Target, the viral A-type inclusion protein from Spirosomataceae (possibly one domain of it): MKNLLCTIAIACAVIACGPAPKTDETKTPGSPLDKAEMAVMAVHDETMPQIETMLKLKKQVNARIMKLDSLAGTPAEKIRADEEQAQGRLIVRHLTEADSLMMSWMSGYKGDTLKKLPEADALRYLDGQQKKVDDVKSKINQSIQQANAYLRQ

Starting design, a 66-residue minibinder: SEREERIRTQIYELLELIFPLKRTYKAIMGSGLLSEEEAKKLKESYFKTKKEIEDGVDELFKKLAQ

Here is the predicted structure of the unmutated complex.
Amino acid sequence: MKNLLCTIAIACAVIACGPAPKTDETKTPGSPLDKAEMAVMAVHDETMPQIETMLKLKKQVNARIMKLDSLAGTPAEKIRADEEQAQGRLIVRHLTEADSLMMSWMSGYKGDTLKKLPEADALRYLDGQQKKVDDVKSKINQSIQQANAYLRQ
Amino acid sequence: SEREERIRTQIYELLELIFPLKRTYKAIMGSGLLSEEEAKKLKESYFKTKKEIEDGVDELFKKLAQ
Repeated sequence: MKNLLCTIAIACAVIACGPAPKTDETKTPGSPLDKAEMAVMAVHDETMPQIETMLKLKKQVNARIMKLDSLAGTPAEKIRADEEQAQGRLIVRHLTEADSLMMSWMSGYKGDTLKKLPEADALRYLDGQQKKVDDVKSKINQSIQQANAYLRQ
Repeated sequence: SEREERIRTQIYELLELIFPLKRTYKAIMGSGLLSEEEAKKLKESYFKTKKEIEDGVDELFKKLAQ
């Protein structure tokens, strides 16, 4: 951790020196590779705020599960509570799985190796990554929609 | 669990550093402002930093699996 903290401080200085450089977006049309990579990153960037939303929803669904566990009631009420708890656990699992898909995609993305490939191979890789990151976005949106629907009941 | 969620948050924090680091590195290298020696040093620093972040992510994934 000491080396990582020292290295992060150096990296932060580099990042602080260059907030969103404008040379990529304002001066020159990007190469086909640059455009394809930008499209993949745009999906990632627009999706990342939803990770915080998913964390909040997990907490809310878990809180409802806990509340249902403490309720006293008739046998019919306990059966309904058991069913609502089971639905809640499924919702939490879907949120966790969608979150894991984004983490896995980010960890597996090999953007630095694109320069070592022939352009056709790099474009094929990016097309595959575009499909993967679009699927991650779809799974995240679905998990959020399902959690919101559960909480509105 | 709360332990698992803290580890996941740490993984996200590390992974999120790689993307702006690469973006900034590419912009500086493409600026034309660096001497050959300065560009070499920046390249070495970039790949060292990226490797250390990736190693930290790998370690956190191992802890998450425990």

The site is mostly helical, with target Met41, Met48, Met103 and Met106 forming a nonpolar surface among charged residues such as Glu37, Lys58, Asp99 and Asp112. Every structure and outcome here is computed rather than measured. Each round substitutes binder residues in the template, the best design so far.

## Round 1

Glu16, in the binder's first helix, hydrogen-bonds to target His44 and rests against Met48 and Met106. Does Glu16 to Asn make a stronger binder than the template, or a weaker one?

Prediction: A weaker one. No reliable pose emerges. The shorter, neutral Asn probably cannot reach the same partners.

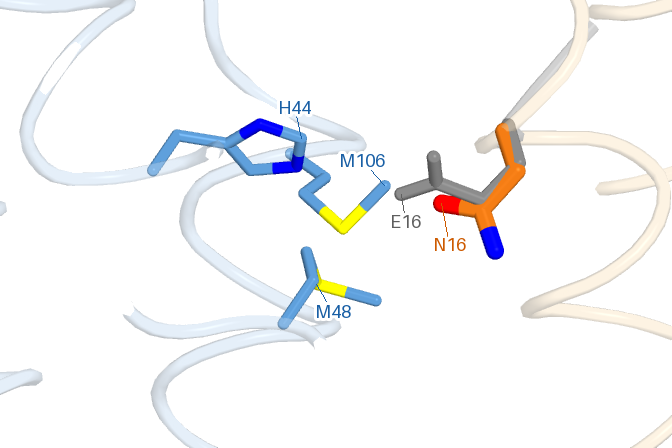
Glu16 to Asn, overlaid on the earlier pose, with the old side chain gray, the new orange, and target His44, Met48 and Met106 blue. Throughout, dashed lines are the polar contacts of just the one model drawn; only those that persist from model to model count as bonds in the text.

## Round 2

In the first helix, Glu5 forms a salt bridge with target Lys58, and Ile11 touches target Met103. Glu5 to Leu with Ile11 to Gln: keep or toss?

Prediction: Either. Binding is about the same, and the template stays. Leu5 meets target Leu55, Gln11 still touches Met103, and binder Glu2 pairs with target Lys59. These gains may offset the lost bridge.

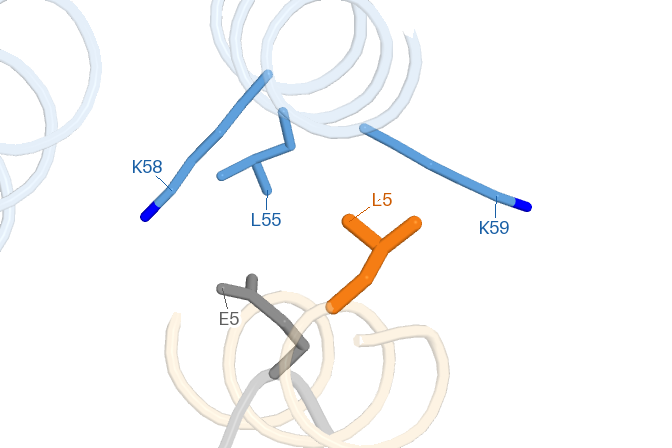
Glu5 to Leu, with target Leu55, Lys58 and Lys59.

## Round 3

Phe61, in the second helix, lies against target Met103 and Ser107. How does Phe61 to Leu stack up against the template?

Prediction: Behind it. The variant cannot be placed with confidence. Leu is still nonpolar but may cover this surface less fully than a ring.

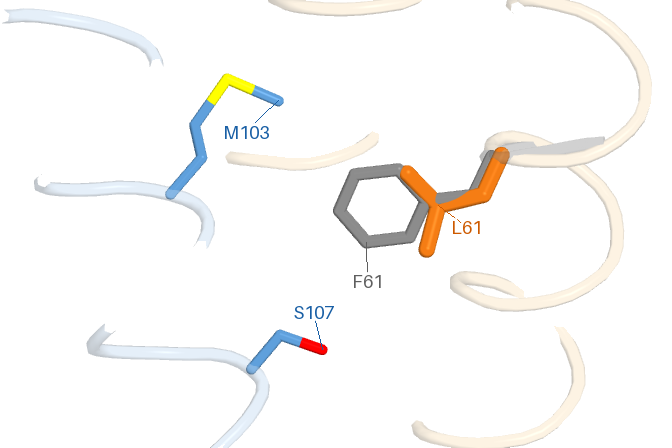
Phe61 to Leu, overlaid on the earlier pose, with target Met103 and Ser107.

## Round 4

Glu5 pairs with target Lys58, while Arg23, further along the binder's first helix, has no steady partner. Is Glu5 to Lys with Arg23 to Gln expected to keep, gain or lose binding?

Prediction: Likely to lose binding. The pose is uncertain. Lys5 may repel target Lys58, though either substitution could be responsible.

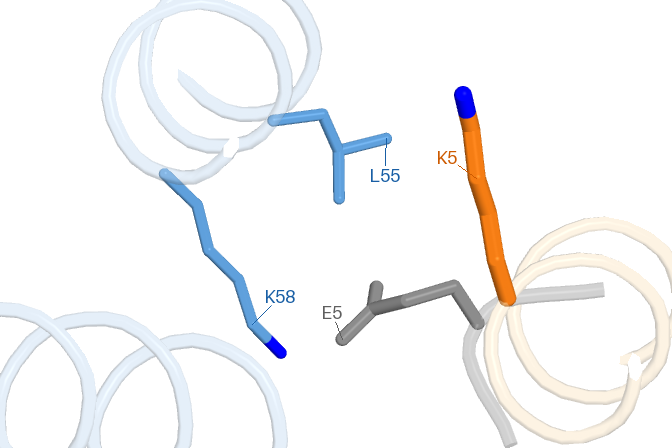
Glu5 to Lys, with target Leu55 and Lys58.

## Round 5

Lys22, in the first helix, forms a salt bridge with target Glu37 and hydrogen-bonds to the Gly111 backbone. Which better describes Lys22 to Tyr: stronger than the template, or weaker?

Prediction: Much stronger, and it becomes the template. Tyr22 hydrogen-bonds to both partners while packing against them and target Met41 and Asp112. Binder Phe19 also gains target Tyr109. The ring probably adds buried surface while its hydroxyl preserves polar bonding.

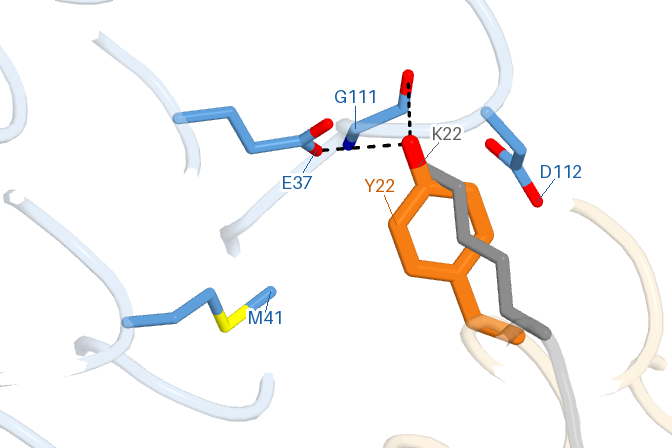
Lys22 to Tyr, with target Glu37, Met41, Gly111 and Asp112.

## Round 6

In this template, Arg23 forms a salt bridge with target Asp45. Arg23 to Lys: keep or toss?

Prediction: Toss; binding worsens sharply. Lys23 retains the bridge and touches target Met41, while binder Leu15 loses target Ser107. These contacts hardly explain so large a drop, though Arg's broader charged group may hold Asp45 better.

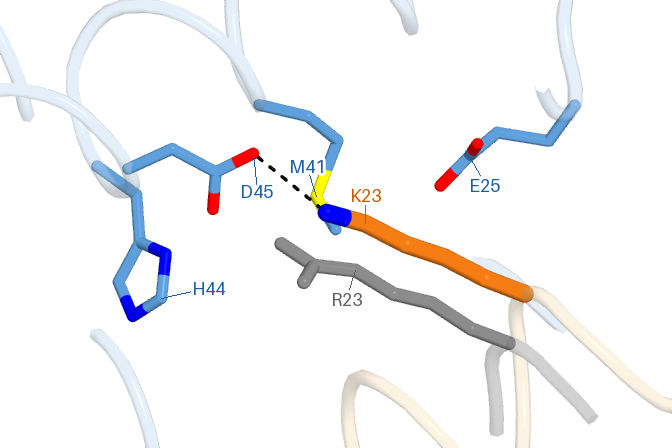
Arg23 to Lys, with target Glu25, Met41, His44 and Asp45.

## Round 7

Arg23 to Leu changes the same partner of target Asp45. How does it compare with the template?

Prediction: Far behind it. No dependable pose is found. Leu cannot form a salt bridge, but since Lys also fares badly, Arg's shape probably matters beyond its charge.

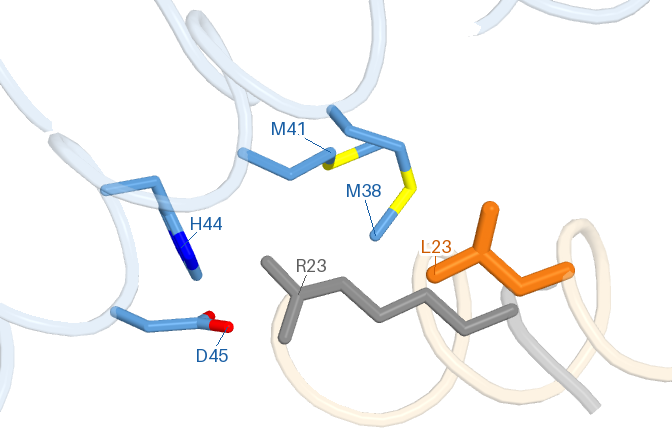
Arg23 to Leu, with target Met38, Met41, His44 and Asp45.

## Round 8

Tyr22 sits against target Glu37, Met41, Gly111 and Asp112. Should Tyr22 to Ser keep, gain or lose binding?

Prediction: Likely to lose a great deal. The binder's placement becomes uncertain. Ser retains a hydroxyl, which suggests that the ring's reach and bulk are what make Tyr useful.

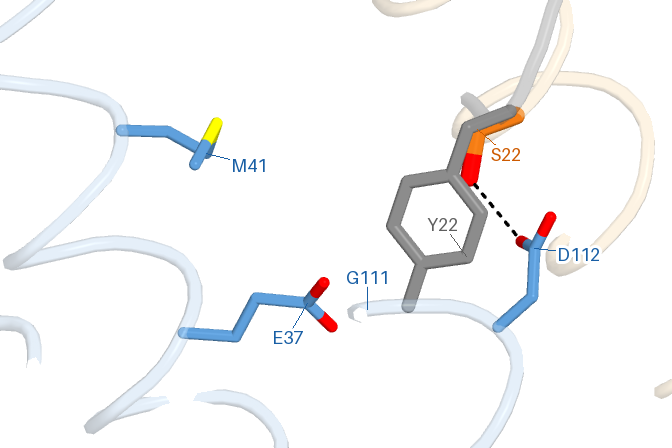
Tyr22 to Ser, with target Glu37, Met41, Gly111 and Asp112.

## Round 9

Arg23 pairs with target Asp45, and its first-helix neighbor Lys26 with target Asp34 and Glu37. Does Arg23 to Glu with Lys26 to Arg give a stronger binder or a weaker one?

Prediction: A much weaker one. There is no trustworthy pose. Glu23 plausibly repels this acidic patch, and losing Arg23 is costly alone, so the effect of Arg26 remains unknown.

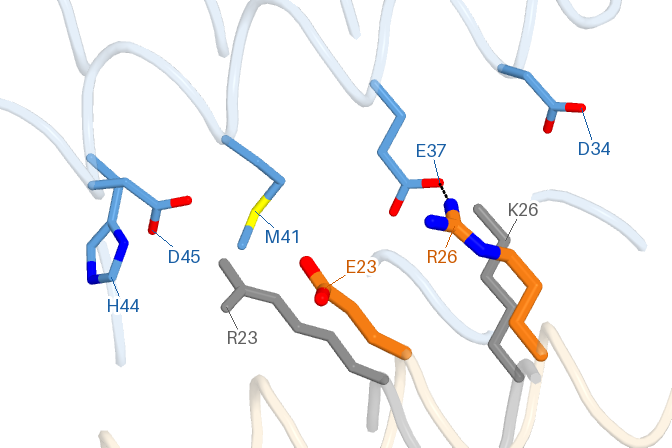
Arg23 to Glu and Lys26 to Arg, with target Asp34, Glu37, Met41, His44 and Asp45.

## Round 10

Tyr12, in the first helix, lies among target Met48, Ile51, Met102, Met103 and Met106 and hydrogen-bonds to Asp99. Binder Phe47, in the second, touches target Asp112. Tyr12 to Phe with Phe47 to Tyr: keep or toss?

Prediction: Keep; binding improves, and both enter the template. Phe12 retains the packing without the hydrogen bonds, and Tyr47 still touches Asp112. The methionine-rich pocket may prefer a less polar ring, but neither substitution is tested alone.

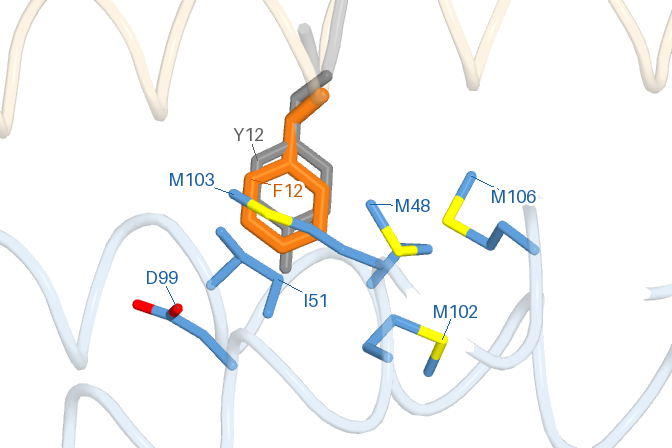
Tyr12 to Phe, with target Met48, Ile51, Asp99, Met102, Met103 and Met106.

## Round 11

Phe19, in the first helix, contacts target Met41, His44, Trp105, Met106 and Tyr109. Binder Ser45, in the second, has no regular partner. Where does Phe19 to Ile with Ser45 to Ile stand against the template?

Prediction: Far behind it. The pose is unresolved. Removing a ring from this partly aromatic pocket seems the likelier cause, although Ile45 may contribute.

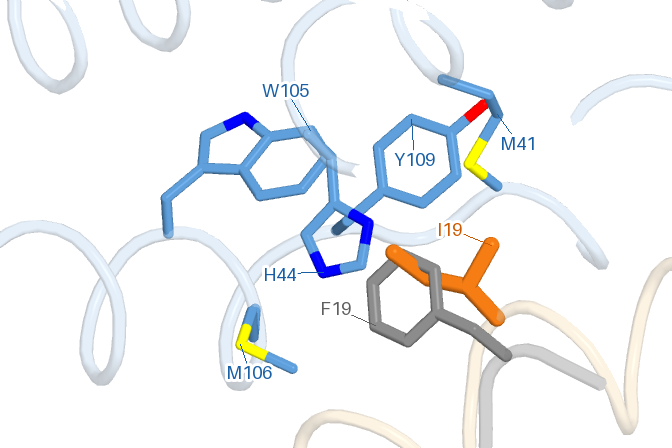
Phe19 to Ile, overlaid on the earlier pose, with target Met41, His44, Trp105, Met106 and Tyr109.

## Round 12

In the second helix, Lys41 makes no lasting target contact, and Phe61 touches target Met103. Would Lys41 to Thr with Phe61 to Tyr keep, gain or lose binding?

Prediction: Likely to keep it, and the template stays. Tyr61 still meets Met103, and Thr41 finds no partner. Alongside the Leu result, this suggests that position 61 benefits from a ring and tolerates a hydroxyl.

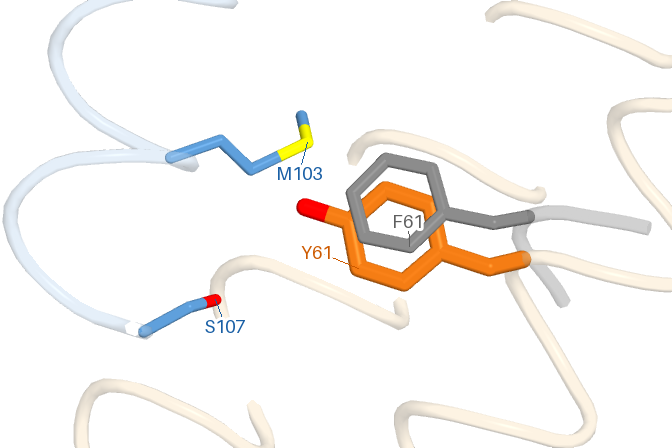
Phe61 to Tyr, with target Met103 and Ser107.

## Round 13

Glu5 now touches target Leu55, pairs with Lys58 and lies near the like-charged Asp99. Binder Glu38, in the second helix, lacks a steady partner. Is Glu5 to Trp with Glu38 to Leu stronger than the template, or weaker?

Prediction: Much weaker. No convincing pose appears. Since the Leu5 variant tolerates losing the bridge, Trp's bulk or the change at position 38 may be responsible.

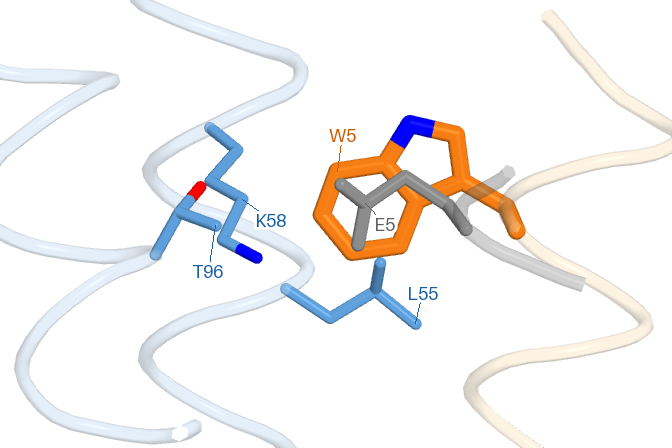
Glu5 to Trp, overlaid on the earlier pose, with target Leu55, Lys58 and Thr96.

## Round 14

Glu5 pairs with target Lys58, and binder Phe19 occupies the pocket that includes target Trp105 and Met106. Glu5 to Asp with Phe19 to Trp: keep or toss?

Prediction: Toss; binding worsens. Asp5 holds the bridge but no longer packs against Lys58, and Trp19 keeps the pocket contacts except Met106. The shorter acid or the larger ring may fit less well.

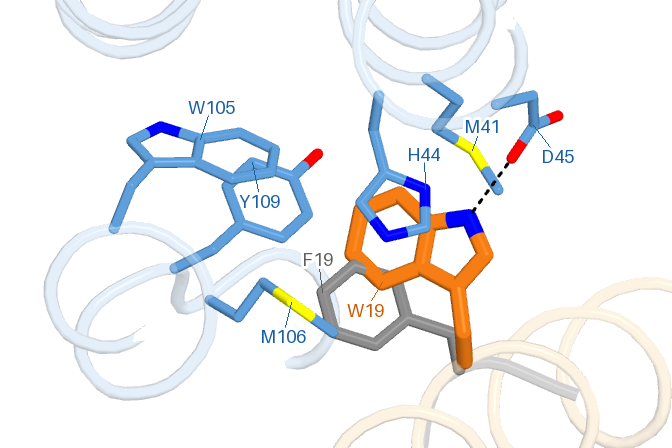
Phe19 to Trp, with target Met41, His44, Asp45, Trp105, Met106 and Tyr109.

## Round 15

Tyr46, in the second helix, leans on target Asp112 and hydrogen-bonds to it. How does Tyr46 to Arg stack up against the template?

Prediction: Far behind it. The binder adopts a different pose, with Arg46 only grazing target Glu83. An opposite charge apparently cannot replace the fit of Tyr against Asp112.

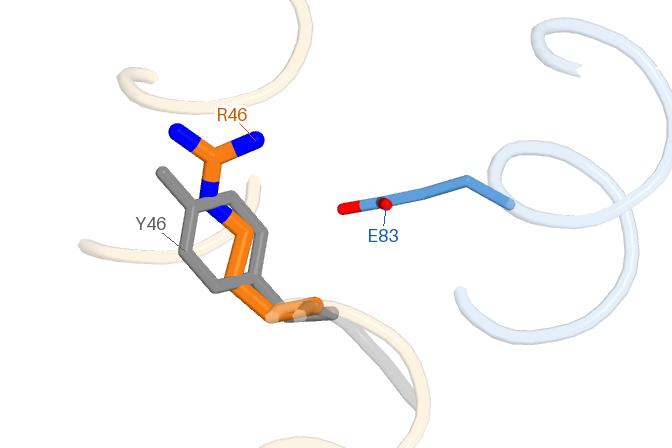
Tyr46 to Arg, with the old binder overlaid on the new pose and target Glu83 drawn.

## Round 16

Thr49, in the second helix, has no steady target contact in this template. Is Thr49 to Ile expected to keep, gain or lose binding?

Prediction: Likely to gain binding, and Ile49 joins the template. It has no steady partner either, so contacts do not explain the gain. Ile may stabilize the helix or the binder's own packing.

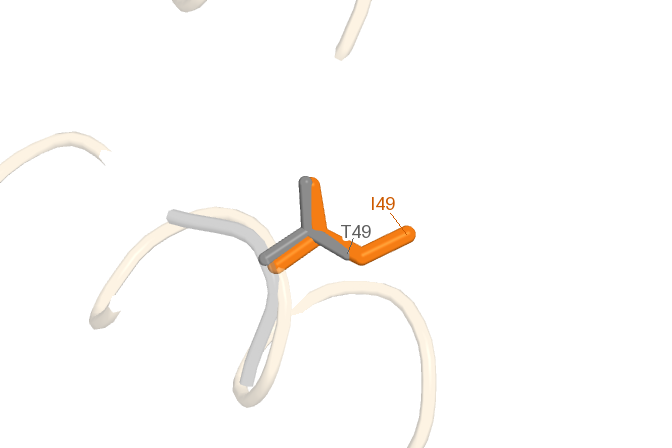
Thr49 to Ile, with no target residue close enough to draw.

## Round 17

Ile18 and Pro20, in the first helix, make no consistent target contact in this template. Does Ile18 to Lys with Pro20 to Lys give a stronger binder or a weaker one?

Prediction: A stronger one, and both are kept. The pose shifts, Lys18 hydrogen-bonds to the backbone of target Ser107, and binder Tyr47 leaves target Asp112. Lys20 finds no partner, but removing proline may regularize the helix. Either substitution could supply the gain.

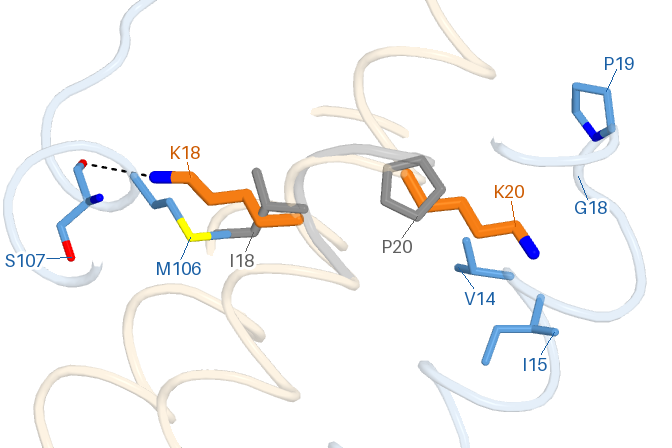
Ile18 to Lys and Pro20 to Lys, with the old binder overlaid on the new pose and target Val14, Ile15, Gly18, Pro19, Met106 and Ser107 drawn.

## What the predictions favor

The best design overall: SEREERIRTQIFELLELKFKLYRTYKAIMGSGLLSEEEAKKLKESYYKIKKEIEDGVDELFKKLAQ

It carries Phe12, Lys18, Lys20, Tyr22, Tyr47 and Ile49, and is predicted to bind far better than the start, with a confidently modelled interface.

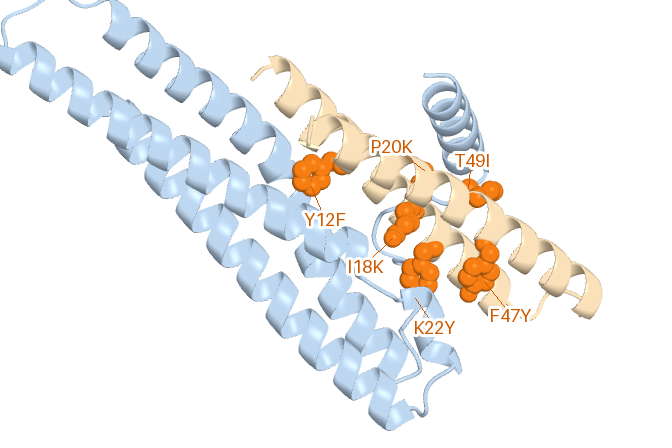
The final complex, with the target pale blue, the binder pale orange and side chains that differ from the start as orange spheres.

The predictions favor a row of aromatic side chains on the binder's first helix: Phe12 among the target's methionines, Phe19 beside target Trp105 and Tyr109, and Tyr22 combining packing with hydrogen bonds to target Glu37 and Gly111. Binder Ile11 and Leu15 extend this nonpolar face.

Around it, they favor long polar side chains: Glu16 for target His44, Arg23 for target Asp45, Lys26 for target Asp34 and Glu37, and Arg8 for target Asp99, although Arg8 is never varied. The second helix contributes Tyr46 against target Asp112 and a ring at position 61 against target Met103. Away from direct contact, Ile49 helps, while Lys20 is supported only together with Lys18.

The predictions argue against shrinking the contacting rings, shortening Glu16, trading Tyr46 for a positive charge, or replacing Arg23, even with Lys. Less certainly, because the evidence comes from paired substitutions, they also disfavor Lys, Trp or Asp at position 5 and Ile or Trp at position 19.